Scientist: The target is a DUF1257 domain-containing protein: MDQNVFMQMMQDDRFEKGFTVDFDDKRLADNYYGVTVPKDQRDVDCTVRIDGKTQVGLVFKEDGKLEIRGDFWGTNMSLKTLSEQLGMLYQAYNFAYQLDAMNFMGQIEQTQDYIELTYTR

The starting minibinder is: QNLKDGSIDIIIPKKAKGLLLYIRIIKGGKIIELIARKDINSKVSFSELMKAEKKLQKKALDIINQ

Co-folded model of the target and the binder:
């Protein structure tokens, strides 16, 4: 996962997200009950806000893998759910971005069950 | 359905109930369908399925871009 593409995806209002990301906030704090993330692992590329809480961070690895750090205590989100949503959104965005660049025009429909891209040139 | 030549329709399910990616392309008066599915009985990891989906995405873009 490329950080610059991910940043563009998060700024694209065509895609509904259940969370927000702060690319200027690069360090995880202690959780309110203690340390969940080792102190030497709290430097992140961005933090994720879920249900008003900033307890999760993302690290974009050089091999293209995404590392998710922190904990989800007190939120409606899980590590598995966030990981799957990030993957599906990133995939959908890459399709749309490439179709936009090829001068295709279309629309994006997002429901509970799917994301649909309908494009024509 | 409204089938215009040069169109592409891509469905990405949020709940992986066997279908991971569906792509329909109308090109040269033909319908080309590309489908990635998870075998319900398979123990293939989600990351491996995402790799297969990425390959299908590339194939679809190659077809439409010809």
């Amino acid at each position: 996962m490329d950080q610059n593409v991910f940043m563009q995806m998060m700024q694209d209002d065509r895609f509904e997200k259940g969370f927000t990301v702060d690319f200027d906030d690069k360090r995880l704090a202690d959780n309110y009950y203690g340390v969940t993330v080792p102190k030497d692992q709290r430097d992140v590329d961005c933090t994720v806000r879920i249900d008003g809480k900033t307890q999760v961070g993302l690290v974009f690895k050089e091999d293209g893998k995404l590392e998710i750090r922190g904990d989800f205590w007190g939120t409606n989100m899980s590590l598995k759910t966030l990981s799957e949503q990030l993957g599906m959104l990133y995939q959908a965005y890459n399709f749309a971005y490439q179709l936009d660049a090829m001068n295709f025009m279309g629309q994006i429909e997002q429901t509970q069950d799917y994301i649909e891209l309908t494009y024509t040139r | 359905q409204n089938l215009k030549d040069g169109s592409i329709d891509i469905i990405i399910p949020k709940k992986a109930k066997g279908l991971l990616l569906y792509i329909r392309i109308i090109k040269g008066g033909k319908i080309i369908e590309l489908i990635a599915r998870k075998d319900i009985n398979s123990k293939v990891s989600f990351s491996e399925l995402m790799k297969a989906e990425k390959k299908l995405q590339k194939k679809a873009l190659d077809i439409i871009n010809q």

Colleague: All the structures and binding effects here are computed predictions, not experimental measurements.

Scientist: Binder Glu53, in the helix, only grazes target Gln91. Is E53Q bad news for binding?

Colleague: No, it's predicted to be good news, and this mutant becomes the incumbent, the design we build on. Gln53 hydrogen-bonds to target Gln91, as does the backbone of binder Met50. A neutral amide may suit that neighbour better than an acid.

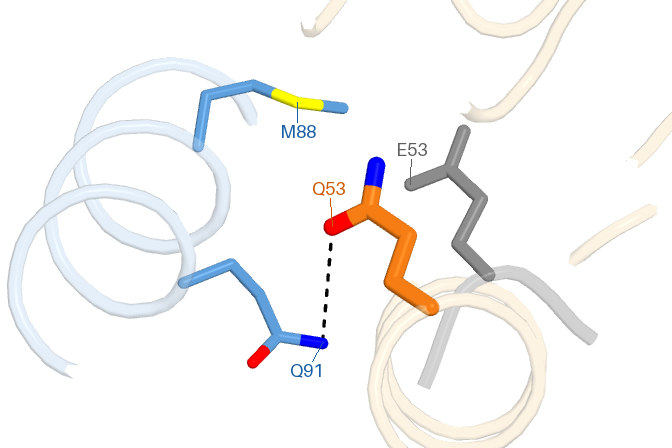
E53Q beside target Met88 and Gln91, with the old side chain gray, the new one orange and target residues blue. In every panel, a dashed line is a polar contact in that particular model; the text follows the consensus of the predictions, so the two can differ.

Scientist: Binder Lys14, in a loop, hydrogen-bonds to the backbone of target Thr111 and Asp113 and lies against Asp113, Tyr114 and Ile115. How would binding shift with K14E?

Colleague: It would likely weaken sharply, so the incumbent stays. No reliable bound arrangement emerges. Reversing the charge near target Asp113 probably creates repulsion.

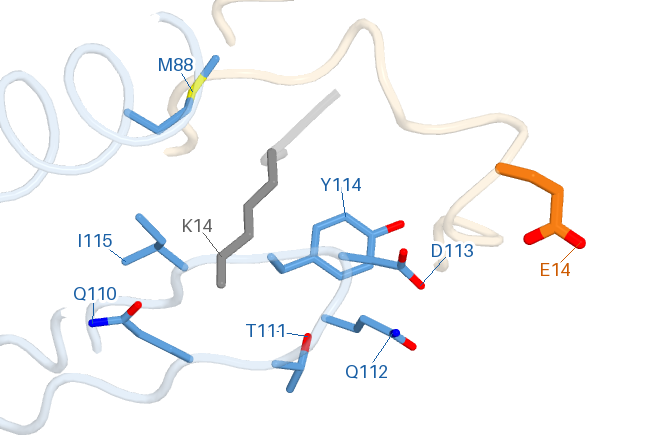
K14E laid onto the earlier pose, near target Thr111, Asp113, Tyr114 and Ile115.

Scientist: What happens if we go with K14R+I31T? That changes the same lysine, plus a third-strand isoleucine with no lasting target contact.

Colleague: Predicted binding improves, giving a new incumbent. Arg14 keeps lysine's contacts and adds hydrogen bonds to target Gln110 and the backbone of target Glu16, plausibly because arginine has more donors. Thr31 stays off the target, though this pair alone can't assign credit.

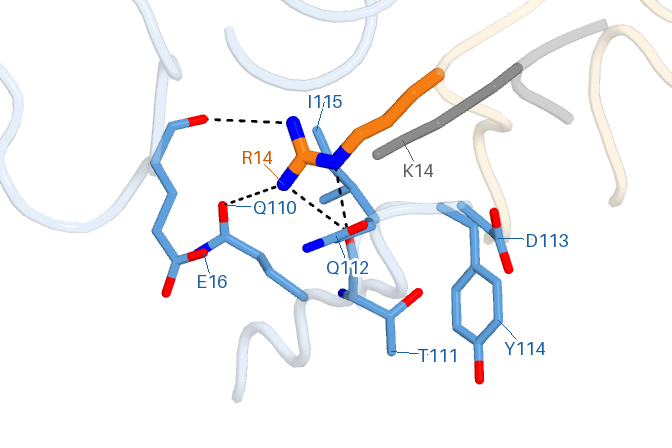
K14R among target Glu16, Gln110, Thr111 and Asp113.

Scientist: Is binding gained or reduced with R14K, which replaces that well-connected arginine but keeps Thr31?

Colleague: Reduced, in the prediction, so Arg14 stays. Lysine resumes its earlier contacts without the extra hydrogen bonds, suggesting that arginine contributes more than positive charge.

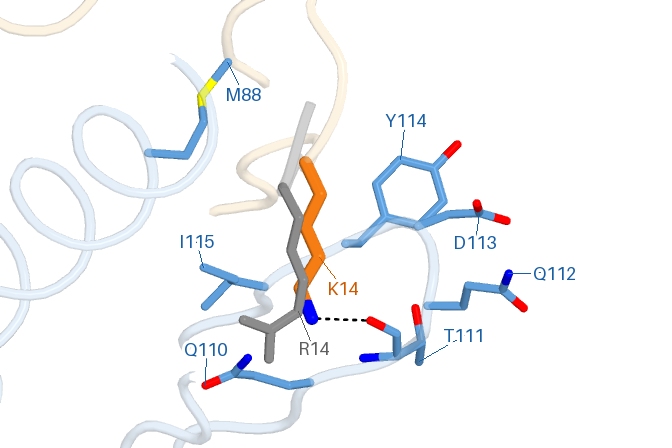
R14K near target Thr111, Asp113, Tyr114 and Ile115.

Scientist: Binder Asn65, at the helix's end, hydrogen-bonds to target Arg121. Is N65D bad news?

Colleague: Neither good nor bad, as modelled, and the incumbent stands. Asp65 forms a salt bridge with target Arg121 and touches Met102. The cost of stripping water from the charges may cancel the gain.

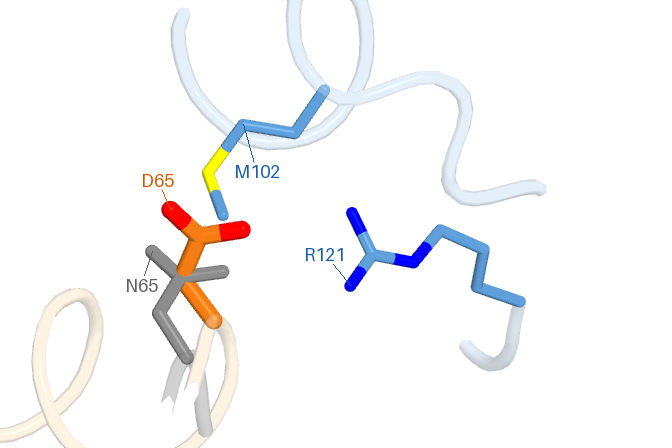
N65D beside target Met102 and Arg121.

Scientist: Gln57 in the binder's helix rests on target Phe95. How would binding shift with Q57M?

Colleague: It would likely weaken, so we keep glutamine. Met57 touches target Phe95 and Gln98, but neighbouring contacts rearrange: binder Ile8 leaves Phe95, and binder Ile12 trades target Leu117 for it. A greasier residue here may disturb how the first strand sits.

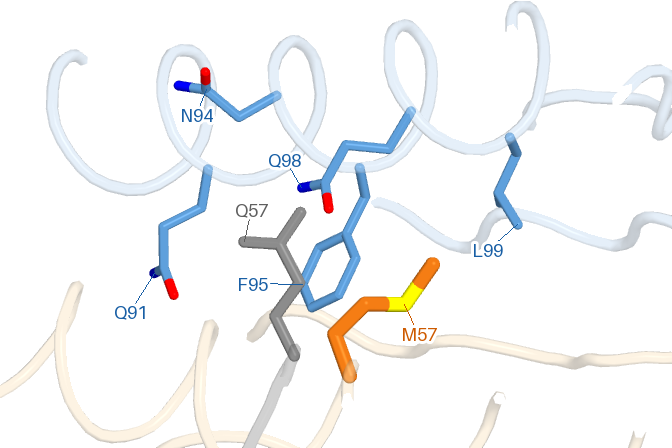
Q57M near target Gln91, Phe95 and Gln98.

Scientist: What happens with F46L+Q57L? Besides that glutamine, it changes binder Phe46, a helix residue skimming target Ser83 and Gly87.

Colleague: Computed binding gets weaker, and neither is kept. Leu46 meets target Met1 and Tyr90, while Leu57 meets Phe95 and Gln98. The first strand's contacts shift much as with methionine, which casts suspicion on position 57 without clearing F46L.

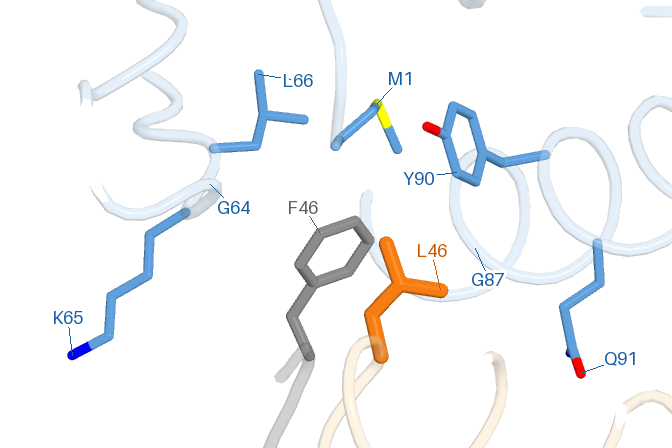
F46L near target Met1, Gly87 and Tyr90.

Scientist: Binder Asp9, in the first strand, hydrogen-bonds to target Thr118 and sits against the similarly charged Glu116. Is binding gained or reduced with D9N?

Colleague: Neither; it's predicted to be about unchanged, so Asp9 remains. Asn9 hydrogen-bonds to target Glu116, Thr118 and the Leu117 backbone, while binder Arg14 loses its bond to target Glu16. The contacts don't clearly explain why relieving the repulsion brings nothing.

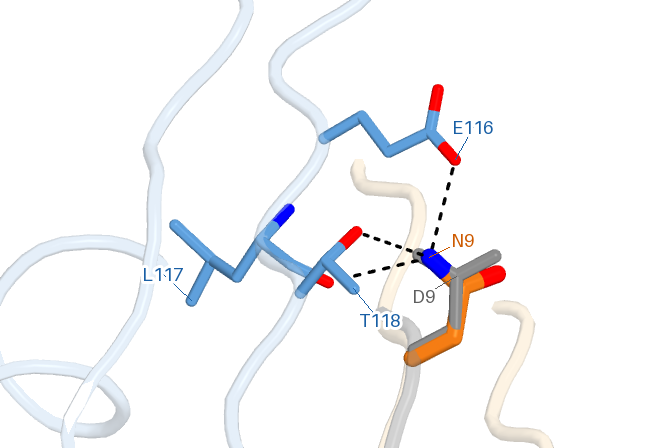
D9N beside target Glu116, Leu117 and Thr118.

Scientist: In that strand, Gly6 brushes target Phe104 and Tyr119 through Arg121. Binder Ile8 nestles among target Phe95, Leu99, Phe104 and Tyr119, pairing backbones with Tyr119. Is G6L+I8G bad news?

Colleague: Yes, very bad news in the prediction, and the incumbent holds. The binder sits differently, with neither position holding a steady contact. Glycine probably empties a hydrophobic pocket and loosens the strand, though Leu6 may contribute.

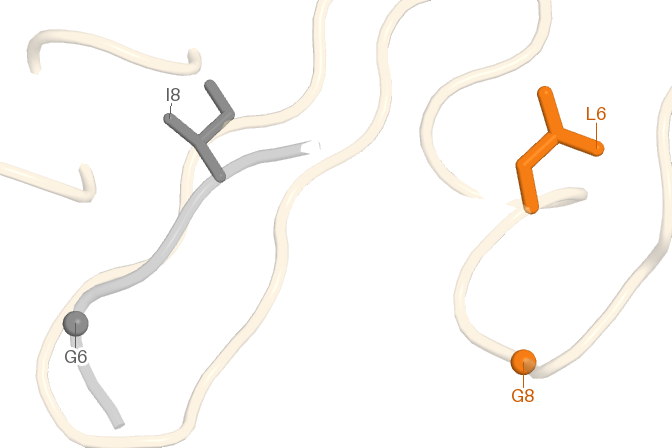
G6L+I8G, with the old binder laid onto the new pose and no target residue close enough to draw.

Scientist: Binder Ala16, in the loop, touches target Glu84, and binder Gln53 leans on target Gln91. How would binding shift with A16P+Q53R?

Colleague: It would probably strengthen, and this becomes the incumbent. Both positions keep their partners, while binder Arg14 now forms a salt bridge with target Glu84. Proline may stiffen the loop in a useful shape, but the two mutations aren't separated.

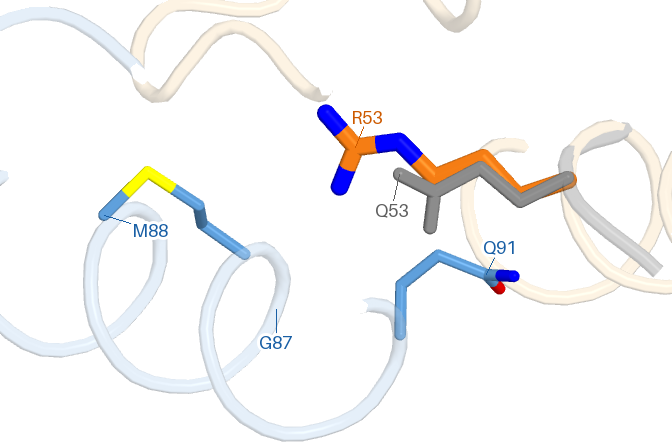
Q53R near target Gly87, Met88 and Gln91.

Scientist: Binder Gly6 still makes only glancing contact, and Ile8 lies against target Leu99, Phe104 and Tyr119. What happens with G6T+I8W?

Colleague: Predicted binding gets much weaker, so both are dropped. Thr6 touches target Phe104 and pairs backbones with Arg121; Trp8 reaches target Phe95, Leu99 and Phe104. However, binder Asp9, Leu61 and Ile64 each lose a contact. The bulky ring may wedge its neighbours away, though threonine could share the blame.

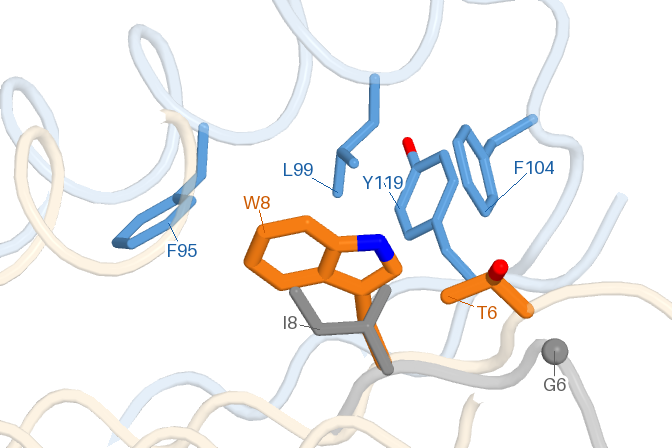
G6T+I8W with target Phe95, Leu99, Phe104 and Tyr119.

Scientist: Ser7, in the binder's first strand, hydrogen-bonds to target Thr120. Binder Arg14 has its salt bridge and also contacts target Gln85, Met88, Gln112 and Asp113. Is binding gained or reduced with S7N+R14L?

Colleague: Greatly reduced, as computed, leaving the incumbent in place. Asn7 preserves the hydrogen bond. Leu14 lies along target Asp113, Tyr114 and Ile115 but cannot form a salt bridge, making it the likelier cause, though it isn't tested alone.

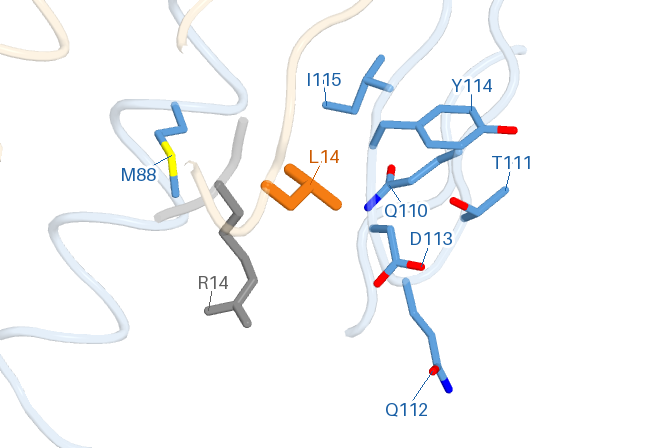
R14L near target Asp113, Tyr114 and Ile115.

Scientist: Ile11 in the binder's first strand contacts target Tyr114 and Glu116, while Lys54 in its helix just reaches target Gln91. Is I11V+K54P bad news?

Colleague: Yes, predicted binding falls steeply, and neither is adopted. Both positions keep their partners, but binder Ile64 loses target Met102 and Arg121. Proline lacks a backbone amide hydrogen and may distort the helix; a cost from the smaller valine can't be excluded.

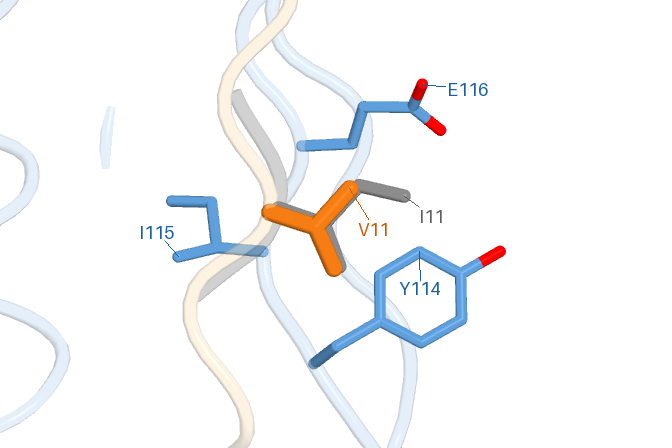
I11V beside target Tyr114, Ile115 and Glu116.

Scientist: Binder Ile12, also in the first strand, tucks against target Met88, Gln91 and Ala92 and pairs backbones with Ile115. How would binding shift with I12N?

Colleague: It would likely weaken drastically, so isoleucine stays. The binder can't be placed with confidence. An amide in this largely hydrophobic spot probably gives up water without finding adequate partners.

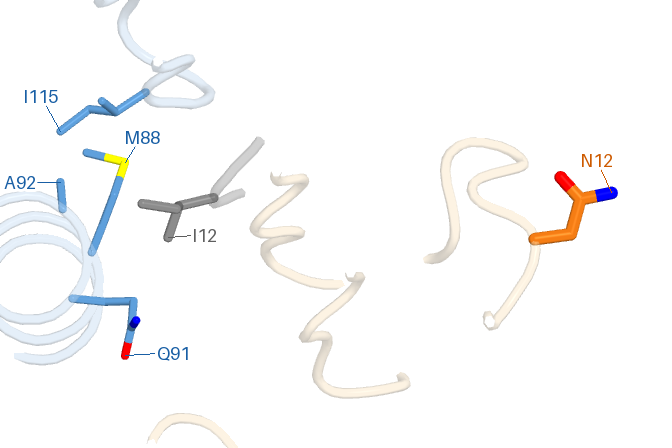
I12N laid onto the earlier pose, near target Met88, Gln91, Ala92 and Ile115.

Scientist: What happens with I8L+I10A? Binder Ile8 fills the pocket by target Leu99 and Phe104, and its strand neighbour Ile10 touches target Phe95 and Leu117, pairing backbones with the latter.

Colleague: Expected binding gets far weaker, and the incumbent remains. No dependable complex is predicted. Alanine probably leaves a cavity, and leucine may fit differently, but their effects can't be separated.

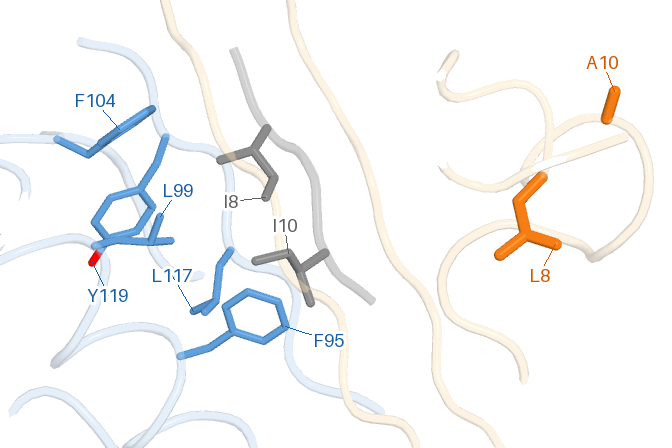
I8L+I10A laid onto the earlier pose, among target Phe95, Leu99, Phe104, Leu117 and Tyr119.

Scientist: Is binding gained or reduced with I10L alone, at that same contact with target Phe95 and Leu117?

Colleague: Sharply reduced, by prediction, so Ile10 stays. Leu10 retains those contacts, yet binder Arg14 loses its salt bridge to target Glu84. Isoleucine's branching near the backbone favors strands and may matter here, but the local contacts don't explain so large a drop.

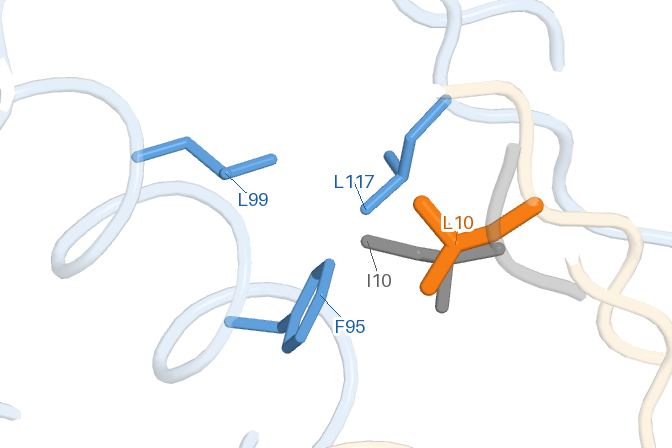
I10L beside target Phe95, Leu99 and Leu117.

Scientist: Binder Asp9 still meets target Glu116 and Thr118, and Ile23, in the binder's second strand, rests on target Phe95. Is D9E+I23K bad news?

Colleague: Yes, the predicted loss is large, and the mutant is set aside. It has no convincing bound position. Lysine may bury a charge in a hydrophobic cluster, while glutamate keeps an acid near target Glu116; either could contribute.

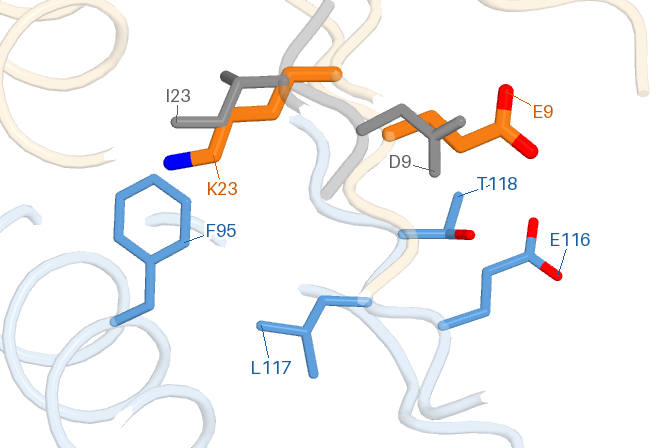
D9E+I23K with target Phe95, Glu116, Leu117 and Thr118.

Scientist: Which design comes out best overall?

Colleague: The one carrying K14R+A16P+I31T+E53R relative to the start. Its interface is confidently modelled, and its predicted binding is far better: QNLKDGSIDIIIPRKPKGLLLYIRIIKGGKTIELIARKDINSKVSFSELMKARKKLQKKALDIINQ

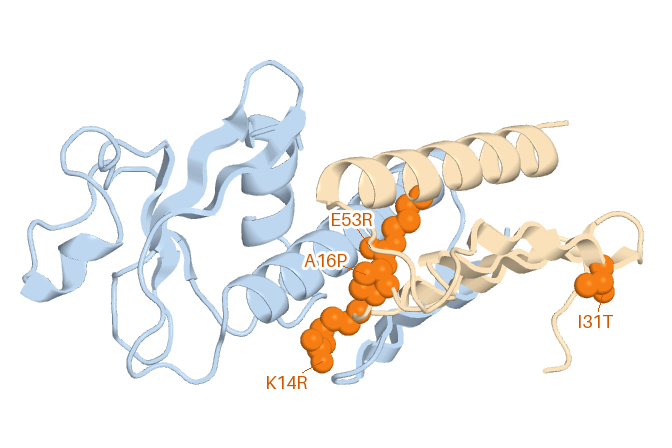
The final complex, with the target pale blue, the binder pale orange and side chains that differ from the start as orange spheres.

Scientist: So what does this target want from a binder?

Colleague: The predictions favor a binder strand that pairs with the target backbone at Ile115, Leu117 and Tyr119. Isoleucines at binder positions 8, 10 and 12 cover the hydrophobic surface running from target Met88 past Phe95 to Phe104, supported by binder Ile23, Leu61 and Ile64. Shape seems to count, since even leucine at 10 fares badly.

In the binder's loop, they favor a positive residue at 14, preferably arginine, near target Glu84 and Asp113. Binder Pro16 and Arg53 help as a pair, and glutamine is preferred at 57, where it finally hydrogen-bonds to target Gln91. Extra polar contacts at binder positions 9 and 65 bring no clear gain.

They argue against an acid at binder position 14, asparagine at 12 and greasy replacements at 57. With less certainty, because those mutations come in pairs, they also discourage shrinking or enlarging the strand's isoleucines, putting a charge at 23 and interrupting the helix with proline.